# Designing a minibinder for a START-like domain

An exposed beta sheet poses an awkward chemical problem for a binder. At this site on a START-like domain-containing protein from Bacteroidota, acidic side chains lie among an arginine, aromatic rings and small nonpolar groups, with a leucine-bearing loop alongside. A partner has to cover the greasy parts while compensating any charges that it cuts off from water.

The target sequence was: MEKLKFVTEYELRASPKVLFPYISTASGLSQWFAAKVNTLPDHKYDFIWDNESHPARQTSLRQNKSVRFEFLNTGENGHDSNYVDFRLDVSELTQATYLRITDYSTNLDEDELQDMWDGLLDKLKEIVGS

The starting design, a 91-residue minibinder, was: SLDAEAEARVVEKILRIAEEFYPKAGNNANLAFRRILLVLRVGKERKVPPEILLNFIKIEAKKAEPGLSEEEKQEVLSFIDEASREVEALN

Structure prediction before any mutation:
């Protein structure tokens, strides 16, 4: 099954400390990323889009820097799963905060993915004042 | 020691070179150039010496590198080579 590793990023005014709960917690993600996010045992989260369940496991976390969610039952024999990776960094000279997003999935339409992420990030920017 | 006006002219020239690269950049390379342009604009405003500014540019380019295709990496490297030549011309 063919997959695309889509990468985009956004400049934000909020600090990594302010932003990180919005990319790493069920309550934060439910405000912009999915309609609902339910916590499950064992570092799992259920992301609800269009009333459909999308269970994932948080496979990595670096406080105020990065988090990755790997979606269950989207790979072959536990390999090549779909994932979303969120990464924060701050430019030393400019003090701009950047959120880099990697979205690995079977969606091969980069323009559709960019439009989708732009819409989601519009919501996040309204919440954090960017 | 270098003339402050000569340094300012080099920074301005590097900014113009980056502005020429940006509209031609591939999909993810333009993200790298947005970072680079902001570094250049802030560096110009704060009168950062060209050698120091080039180091900040390289740092931002390195941060963007994982998301770039090989062709896009070459676009960013080509810009850095041009900027480096402008800085070397001061010496």
């Amino acid at each position: 099954m063919e997959k695309l590793k889509f990468v985009t990023e956004y400049e934000l005014r909020a600090s990594p400390k302010v932003l990180f709960p919005y990319i790493s917690t069920a309550s934060g993600l439910s405000q912009w990323f999915a309609a609902k996010v339910n916590t499950l045992p064992d570092h799992k989260y259920d992301f609800i889009w269009d009333n459909e369940s999308h269970p994932a496991r948080q496979t990595s976390l670096r406080q105020n820097k990065s988090v990755r969610f790997e979606f269950l039952n989207t790979g072959e024999n536990g390999h090549d799963s779909n994932y979303v990776d969120f990464r924060l960094d701050v430019s030393e000279l400019t003090q701009a905060t950047y959120l880099r997003i990697t979205d690995y999935s079977t969606n091969l339409d980069e323009d559709e993915l960019q439009d989708m992420w732009d819409g989601l990030l519009d919501k996040l920017k309204e919440i954090v004042g960017s | 020691s270098l003339d402050a006006e000569a340094e300012a002219r080099v920074v301005e020239k590097i900014l113009r070179i980056a502005e020429e690269f940006y509209p031609k950049a591939g999909n993810n390379a333009n993200l790298a150039f947005r970072r680079i342009l902001l570094v250049l604009r802030v560096g110009k405003e704060r009168k950062v010496p060209p050698e120091i500014l080039l180091n900040f540019i390289k740092i931002e380019a390195k941060k963007a590198e994982p998301g770039l295709s090989e062709e896009e990496k070459q676009e960013v490297l080509s810009f850095i080579d041009e900027a480096s030549r402008e800085v070397e011309a001061l010496n």

The binder faced the target with its second and third helices. On helix 2, L31 lay against target T8 and E9, R35 reached target E9 and D89, and L38, V42 and R46 met the target loop around L93 and T94. On helix 3, F56 rested on that same loop, E60 hydrogen-bonded to target S91, and K63 paired with target D89.

All structures here were computed, and every effect on binding reflects a prediction model's judgment of the interface, not a measurement. Each step altered the parent sequence, meaning the best design up to that point.

Step 1. The substitution R35A, on binder helix 2, was predicted to diminish binding sharply. The arginine had formed salt bridges with target E9 and D89 while leaning on Y98. With alanine there, the binder could not be placed reliably on the target. A methyl group can neither reach those acids nor offset their charge, which probably explains the loss. R35 stayed.

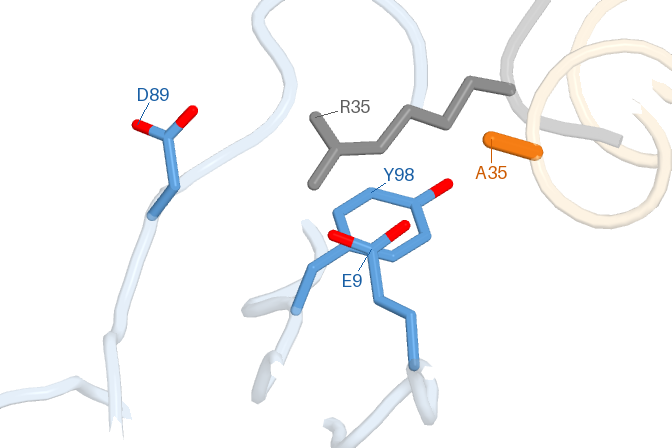
R35A is shown with the old side chain in gray, the new one in orange, and target E9, D89 and Y98 in blue. Only one of the repeated predictions is pictured each time, with dashes for its possible hydrogen bonds; only those that persist from model to model count as bonds in the text.

Step 2. With L38V, about one turn further along helix 2, computed binding went down steeply. Leucine had rested against target T94, whereas valine only grazed T94 and Y98. Binder V39 picked up a contact with target L93, but this did not compensate. Valine is shorter and less comfortable in a helix, and either property may have hurt. The parent sequence kept its leucine.

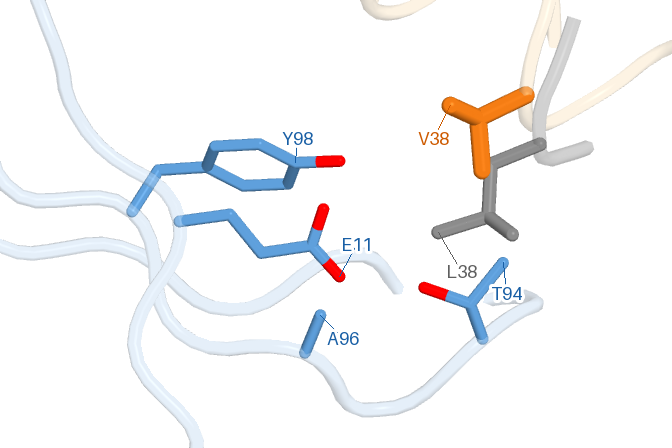
L38V is shown with target E11, T94, A96 and Y98.

Step 3. Next door, V39I made predicted affinity fall a long way. Valine had only skimmed target S91, L93 and T94, and the extra carbon of isoleucine brought it into firm contact with L93. That added contact does not explain the loss, although the loop may have had little room for more bulk. V39 was retained.

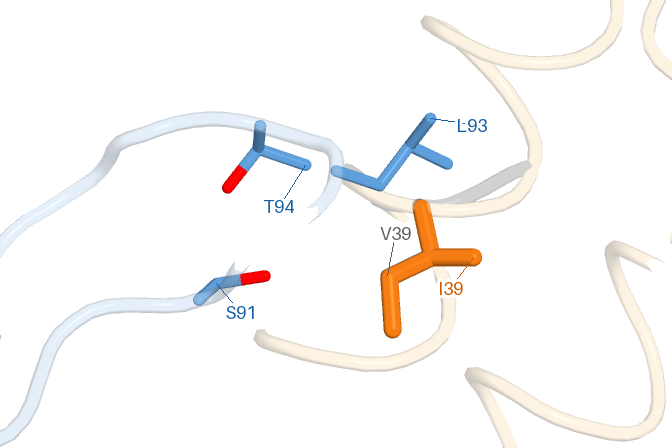
V39I appears beside target S91, L93 and T94.

Step 4. L38Y was predicted to be harmful, though less so than valine at the same position. Tyrosine preserved leucine's contact with target T94 and also reached A96, while binder F56 lost its contact with target E92. Since both a smaller and a larger residue fared worse, leucine's shape seemed well matched to this spot, and it remained.

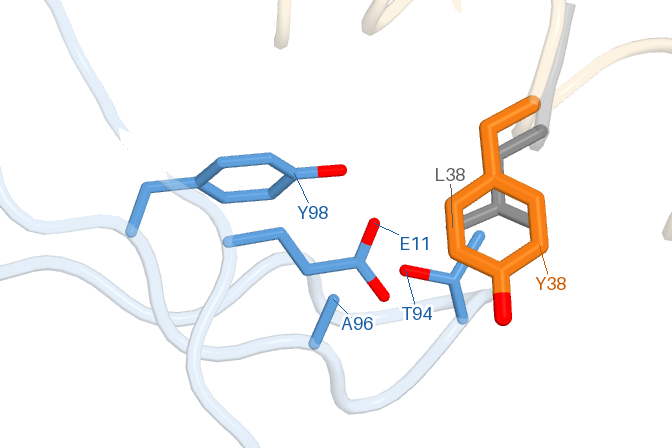
L38Y is drawn with target E11, T94, A96 and Y98.

Step 5. On helix 3, F56W had a strongly negative predicted effect. Tryptophan lay on target E92 and L93, just as phenylalanine had. Elsewhere, binder V39 settled against target L93, binder L31 lost its contact with target E9, and binder E60 was no longer close to the like charge of target D89. These scattered changes suggest that the larger ring shifted how the binder sat. The substitution was dropped.

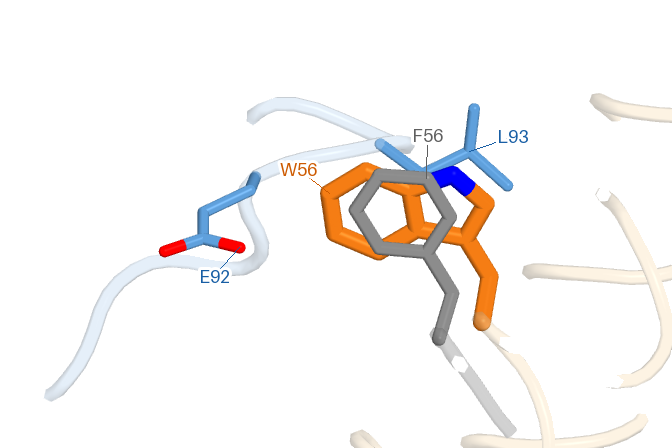
F56W is shown next to target E92 and L93.

Step 6. N27R, on helix 2, was predicted to boost binding. Asparagine had hardly reached target E110, but arginine formed salt bridges with both E110 and D111 and lay against F6. A long, positively charged side chain plausibly suited this corner, where acids sit near an aromatic ring. This variant became the parent sequence.

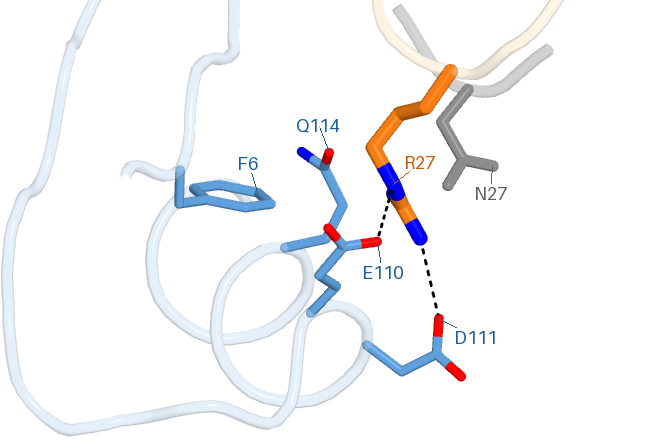
N27R appears with target F6, E110, D111 and Q114.

Step 7. When R27Y and V39Y were made together on helix 2, predicted affinity fell drastically. No trustworthy bound arrangement emerged, so there were no new contacts to read. Tyrosine at 27 removed the charge that had paired with target E110 and D111, and tyrosine at 39 put a large ring where valine had only brushed the target loop. Either could have been responsible, and neither was kept.

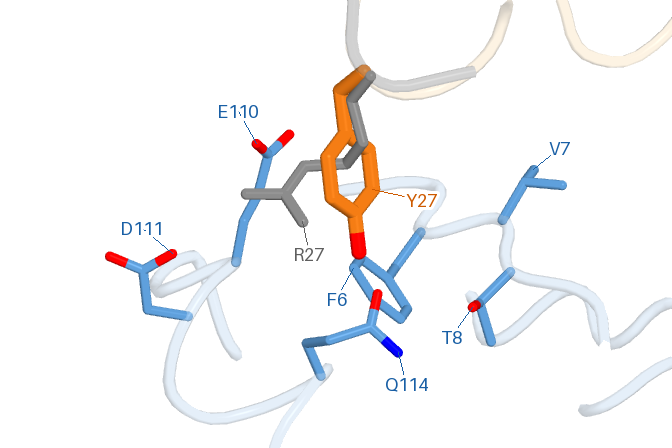
R27Y, with the variant laid onto the earlier design's pose, is shown with target F6, V7, T8, E110, D111 and Q114.

Step 8. A64P, in helix 3, was predicted to be very harmful. Alanine had made glancing contact with target R100, and proline made similarly faint contact with E9, so the contacts explain little. The likelier cause lay in the binder's backbone, since proline lacks the amide hydrogen that a helix uses for bonding and tends to kink it. A64 stayed.

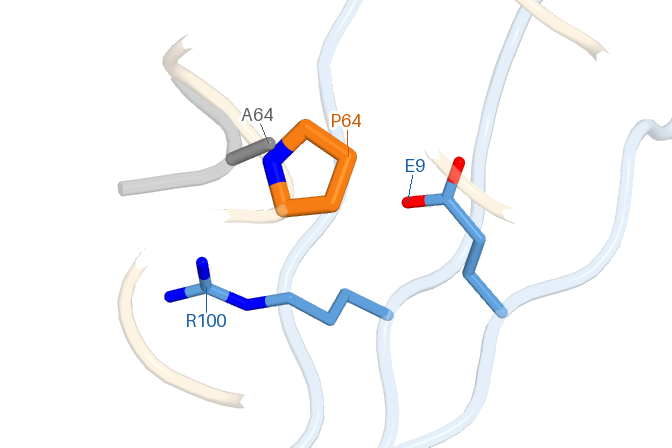
A64P is drawn with target E9 and R100.

Step 9. F56S left computed binding essentially unchanged. Serine still touched target L93 but gave up the ring's contact with E92, which suggests that the phenylalanine had contributed little on balance. Shrinking this side chain was tolerated where enlarging it had not been. With no clear gain, the parent sequence kept F56.

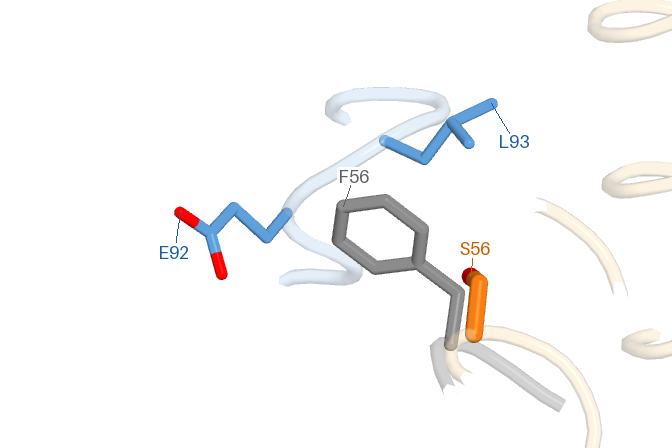
F56S is shown beside target E92 and L93.

Step 10. Combining N30K on helix 2 with F56S made predicted affinity rise. Neither asparagine nor lysine at 30 had any lasting contact with the target. S56 again touched target L93, and binder L31 gained a contact with target V7. Because F56S alone had been neutral, the lysine appeared to matter, by itself or together with serine. It may have steadied the helix or complemented the acidic site from a distance. Both substitutions were carried forward.

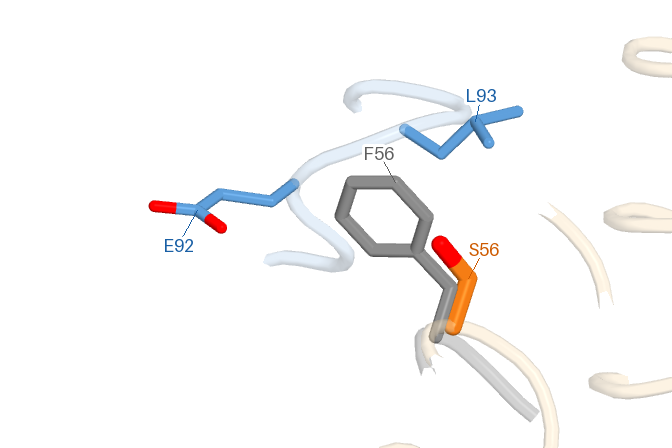
F56S, one of this step's substitutions, appears with target E92 and L93.

Step 11. The pair R35H and S56W was predicted to diminish binding severely, and no dependable model of the complex was obtained. In the parent sequence, R35 had bridged target E9 and D89 despite the nearby positive charge of target R100. Histidine is shorter and mostly uncharged at neutral pH. Tryptophan at 56, which replaced the serine touching target L93, had already been costly alone, so both changes were suspect. Both were discarded.

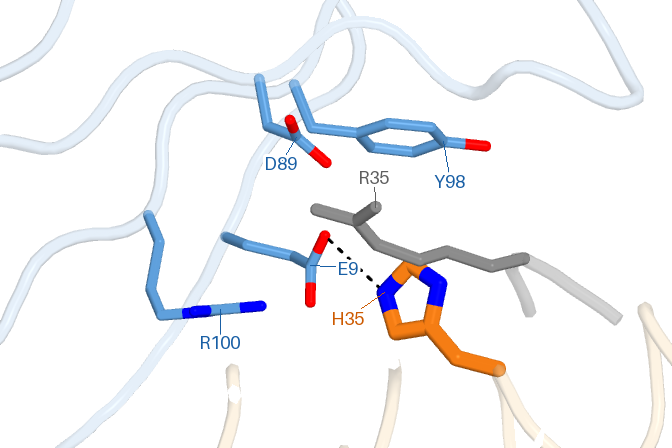
R35H is shown with target E9, D89, Y98 and R100.

Step 12. With L53V and G67I, both on helix 3, computed binding went up. Position 53 only skimmed target L93 before and after. Glycine at 67 had made no consistent contact, whereas isoleucine lay against target V7 and R100. A nonpolar side chain can cover both a valine and the hydrocarbon stretch of an arginine, and replacing glycine generally firms up a helix. The contacts made G67I the likelier contributor, but it was not tested alone. Both joined the parent sequence.

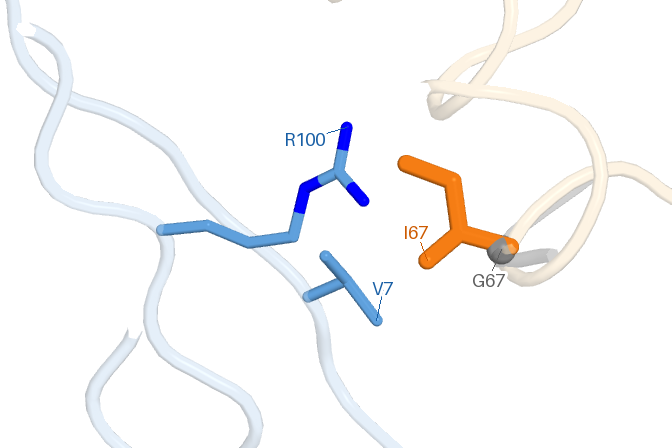
G67I is drawn with target V7 and R100.

Step 13. R27T and R35M together had a large negative predicted effect, leaving the binder's position uncertain. By now R27 lay on target F6 and hydrogen-bonded to Q114 and the backbone of V7, which the much shorter threonine would struggle to do. Methionine at 35 offered much of arginine's length but no charge for target E9 and D89. The result fitted a need for that charge without isolating it, and both arginines remained.

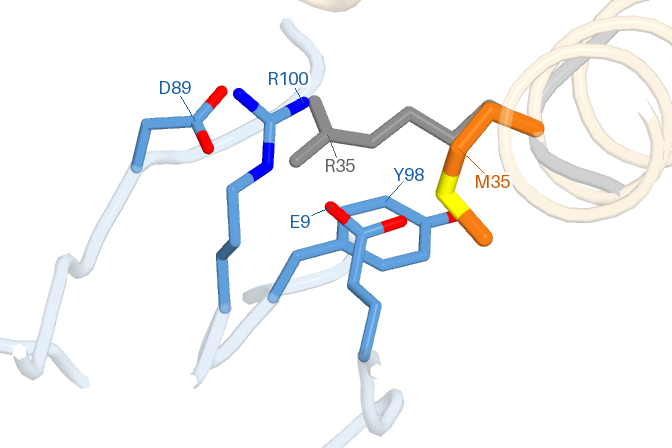
R35M, with the variant laid onto the earlier design's pose, appears with target E9, D89, Y98 and R100.

Step 14. After L31Q and S56M, predicted affinity fell heavily. Leucine had spanned target V7, T8 and E9, while glutamine kept only E9. Methionine touched target L93 as serine had. Binder R27 traded its bond to the target V7 backbone for a salt bridge with D111, and binder R46 gained a hydrogen bond to the target L93 backbone. Binder V39 and K63 no longer pressed against target T94 and D89, respectively. Losing nonpolar cover over the strand was a plausible cause, though methionine may have shared the blame. The pair was rejected.

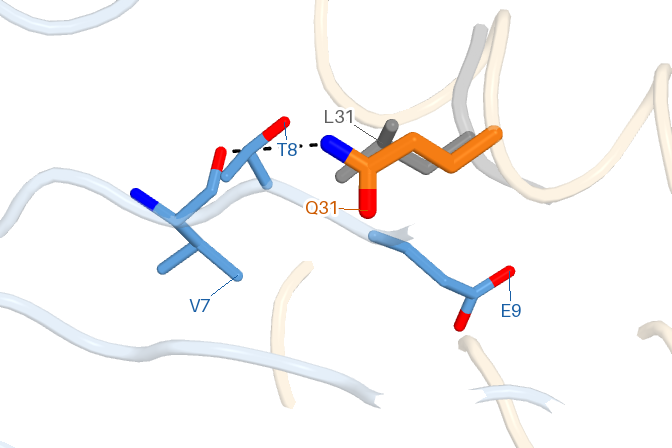
L31Q is shown with target V7, T8 and E9.

Step 15. At the same positions, L31F and S56A were predicted to be harmless, though no improvement. Phenylalanine covered target T8 and E9 but not V7, and alanine maintained the contact with target L93. Set against the previous step, this suggested that a hydrophobic residue at 31 and a small one at 56 mattered more than their exact identities. The parent sequence kept L31 and S56.

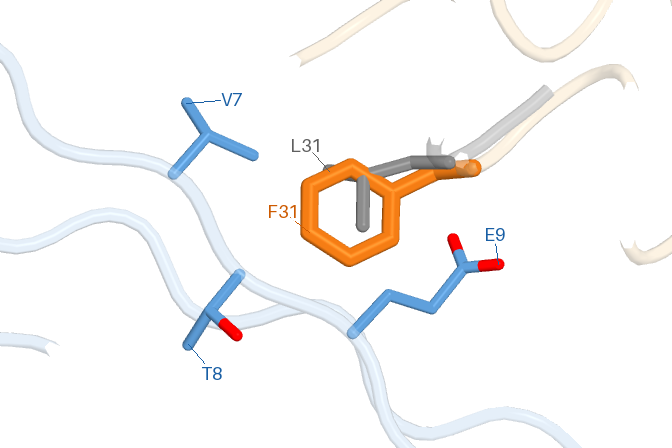
L31F appears alongside target V7, T8 and E9.

Step 16. R27S left predicted affinity about where it was. Serine gave up arginine's contacts with target F6, V7 and Q114 and only brushed E110, so the contacts do not account for the result. Perhaps the substitutions adopted since step 6 had made arginine dispensable, or perhaps part of that earlier gain came from removing asparagine. R27 was retained.

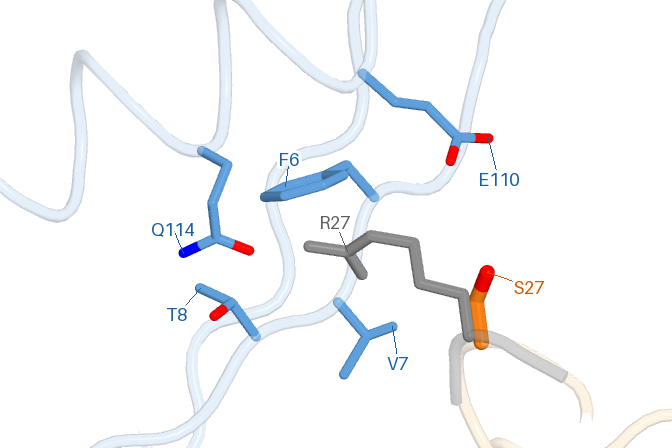
R27S is drawn with target F6, V7, T8, E110 and Q114.

Step 17. R35D and L38M, both on helix 2, sent computed binding far down, and no reliable binding geometry remained. Aspartate put a negative charge where arginine had paired with target E9 and D89, presumably turning attraction into repulsion. Methionine replaced the leucine on target T94, at a position already sensitive to change, so the two effects could not be separated. Neither was adopted.

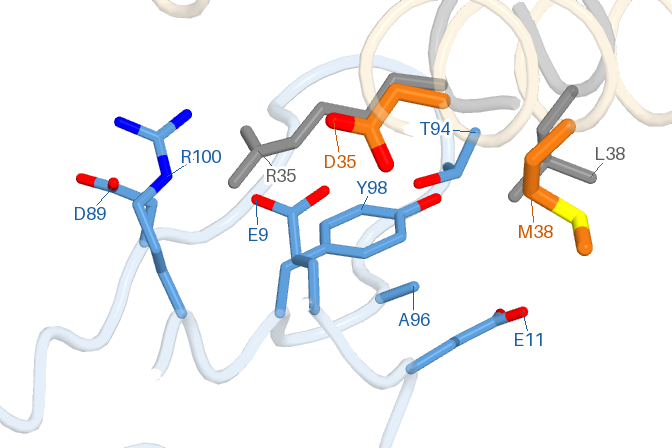
R35D and L38M are shown with target E9, E11, D89, T94, A96, Y98 and R100.

The best design overall was the one from step 12, carrying N27R, N30K, L53V, F56S and G67I. Its predicted binding was far better than that of the starting design, and its interface was modelled with confidence.

Its sequence was: SLDAEAEARVVEKILRIAEEFYPKAGRNAKLAFRRILLVLRVGKERKVPPEIVLNSIKIEAKKAEPILSEEEKQEVLSFIDEASREVEALN

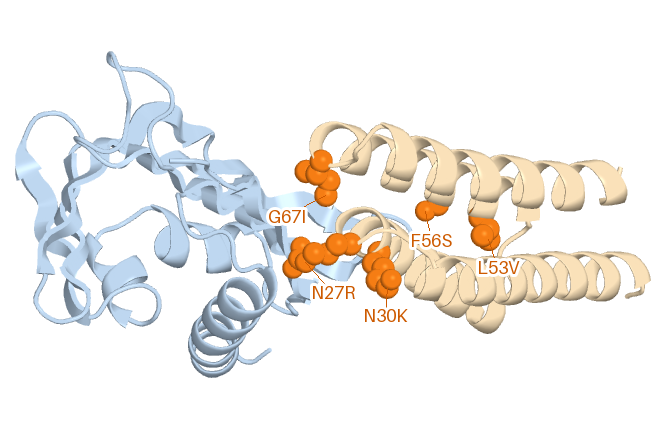
The whole final complex is shown with the target in pale blue, the binder in pale orange, and the side chains that differ from the start as orange spheres.

Above all, the predictions favored an arginine at binder position 35, bridging target E9 and D89 and resting on Y98. Every variant without it lost a reliable fit, though only alanine was tested alone. Around it, they favored a hydrophobic residue at 31 over the target strand, leucine at 38 against target T94, and valine rather than anything larger at 39. Arginine at 27 improved on asparagine, but serine served about as well in the final background. Binder V42, E60 and K63 held contacts along the target stretch from D89 to T94, but were never varied.

On helix 3, the favored design had a small residue at 56 beside target L93 and an isoleucine at 67 over target V7 and R100, which arrived with K30 and V53, respectively. The changes to avoid, by these predictions, were removing or reversing the charge at 35, resizing the leucine at 38, adding bulk beside the target loop at 39, placing tryptophan at 56, putting proline into helix 3 and, less certainly, making position 31 polar.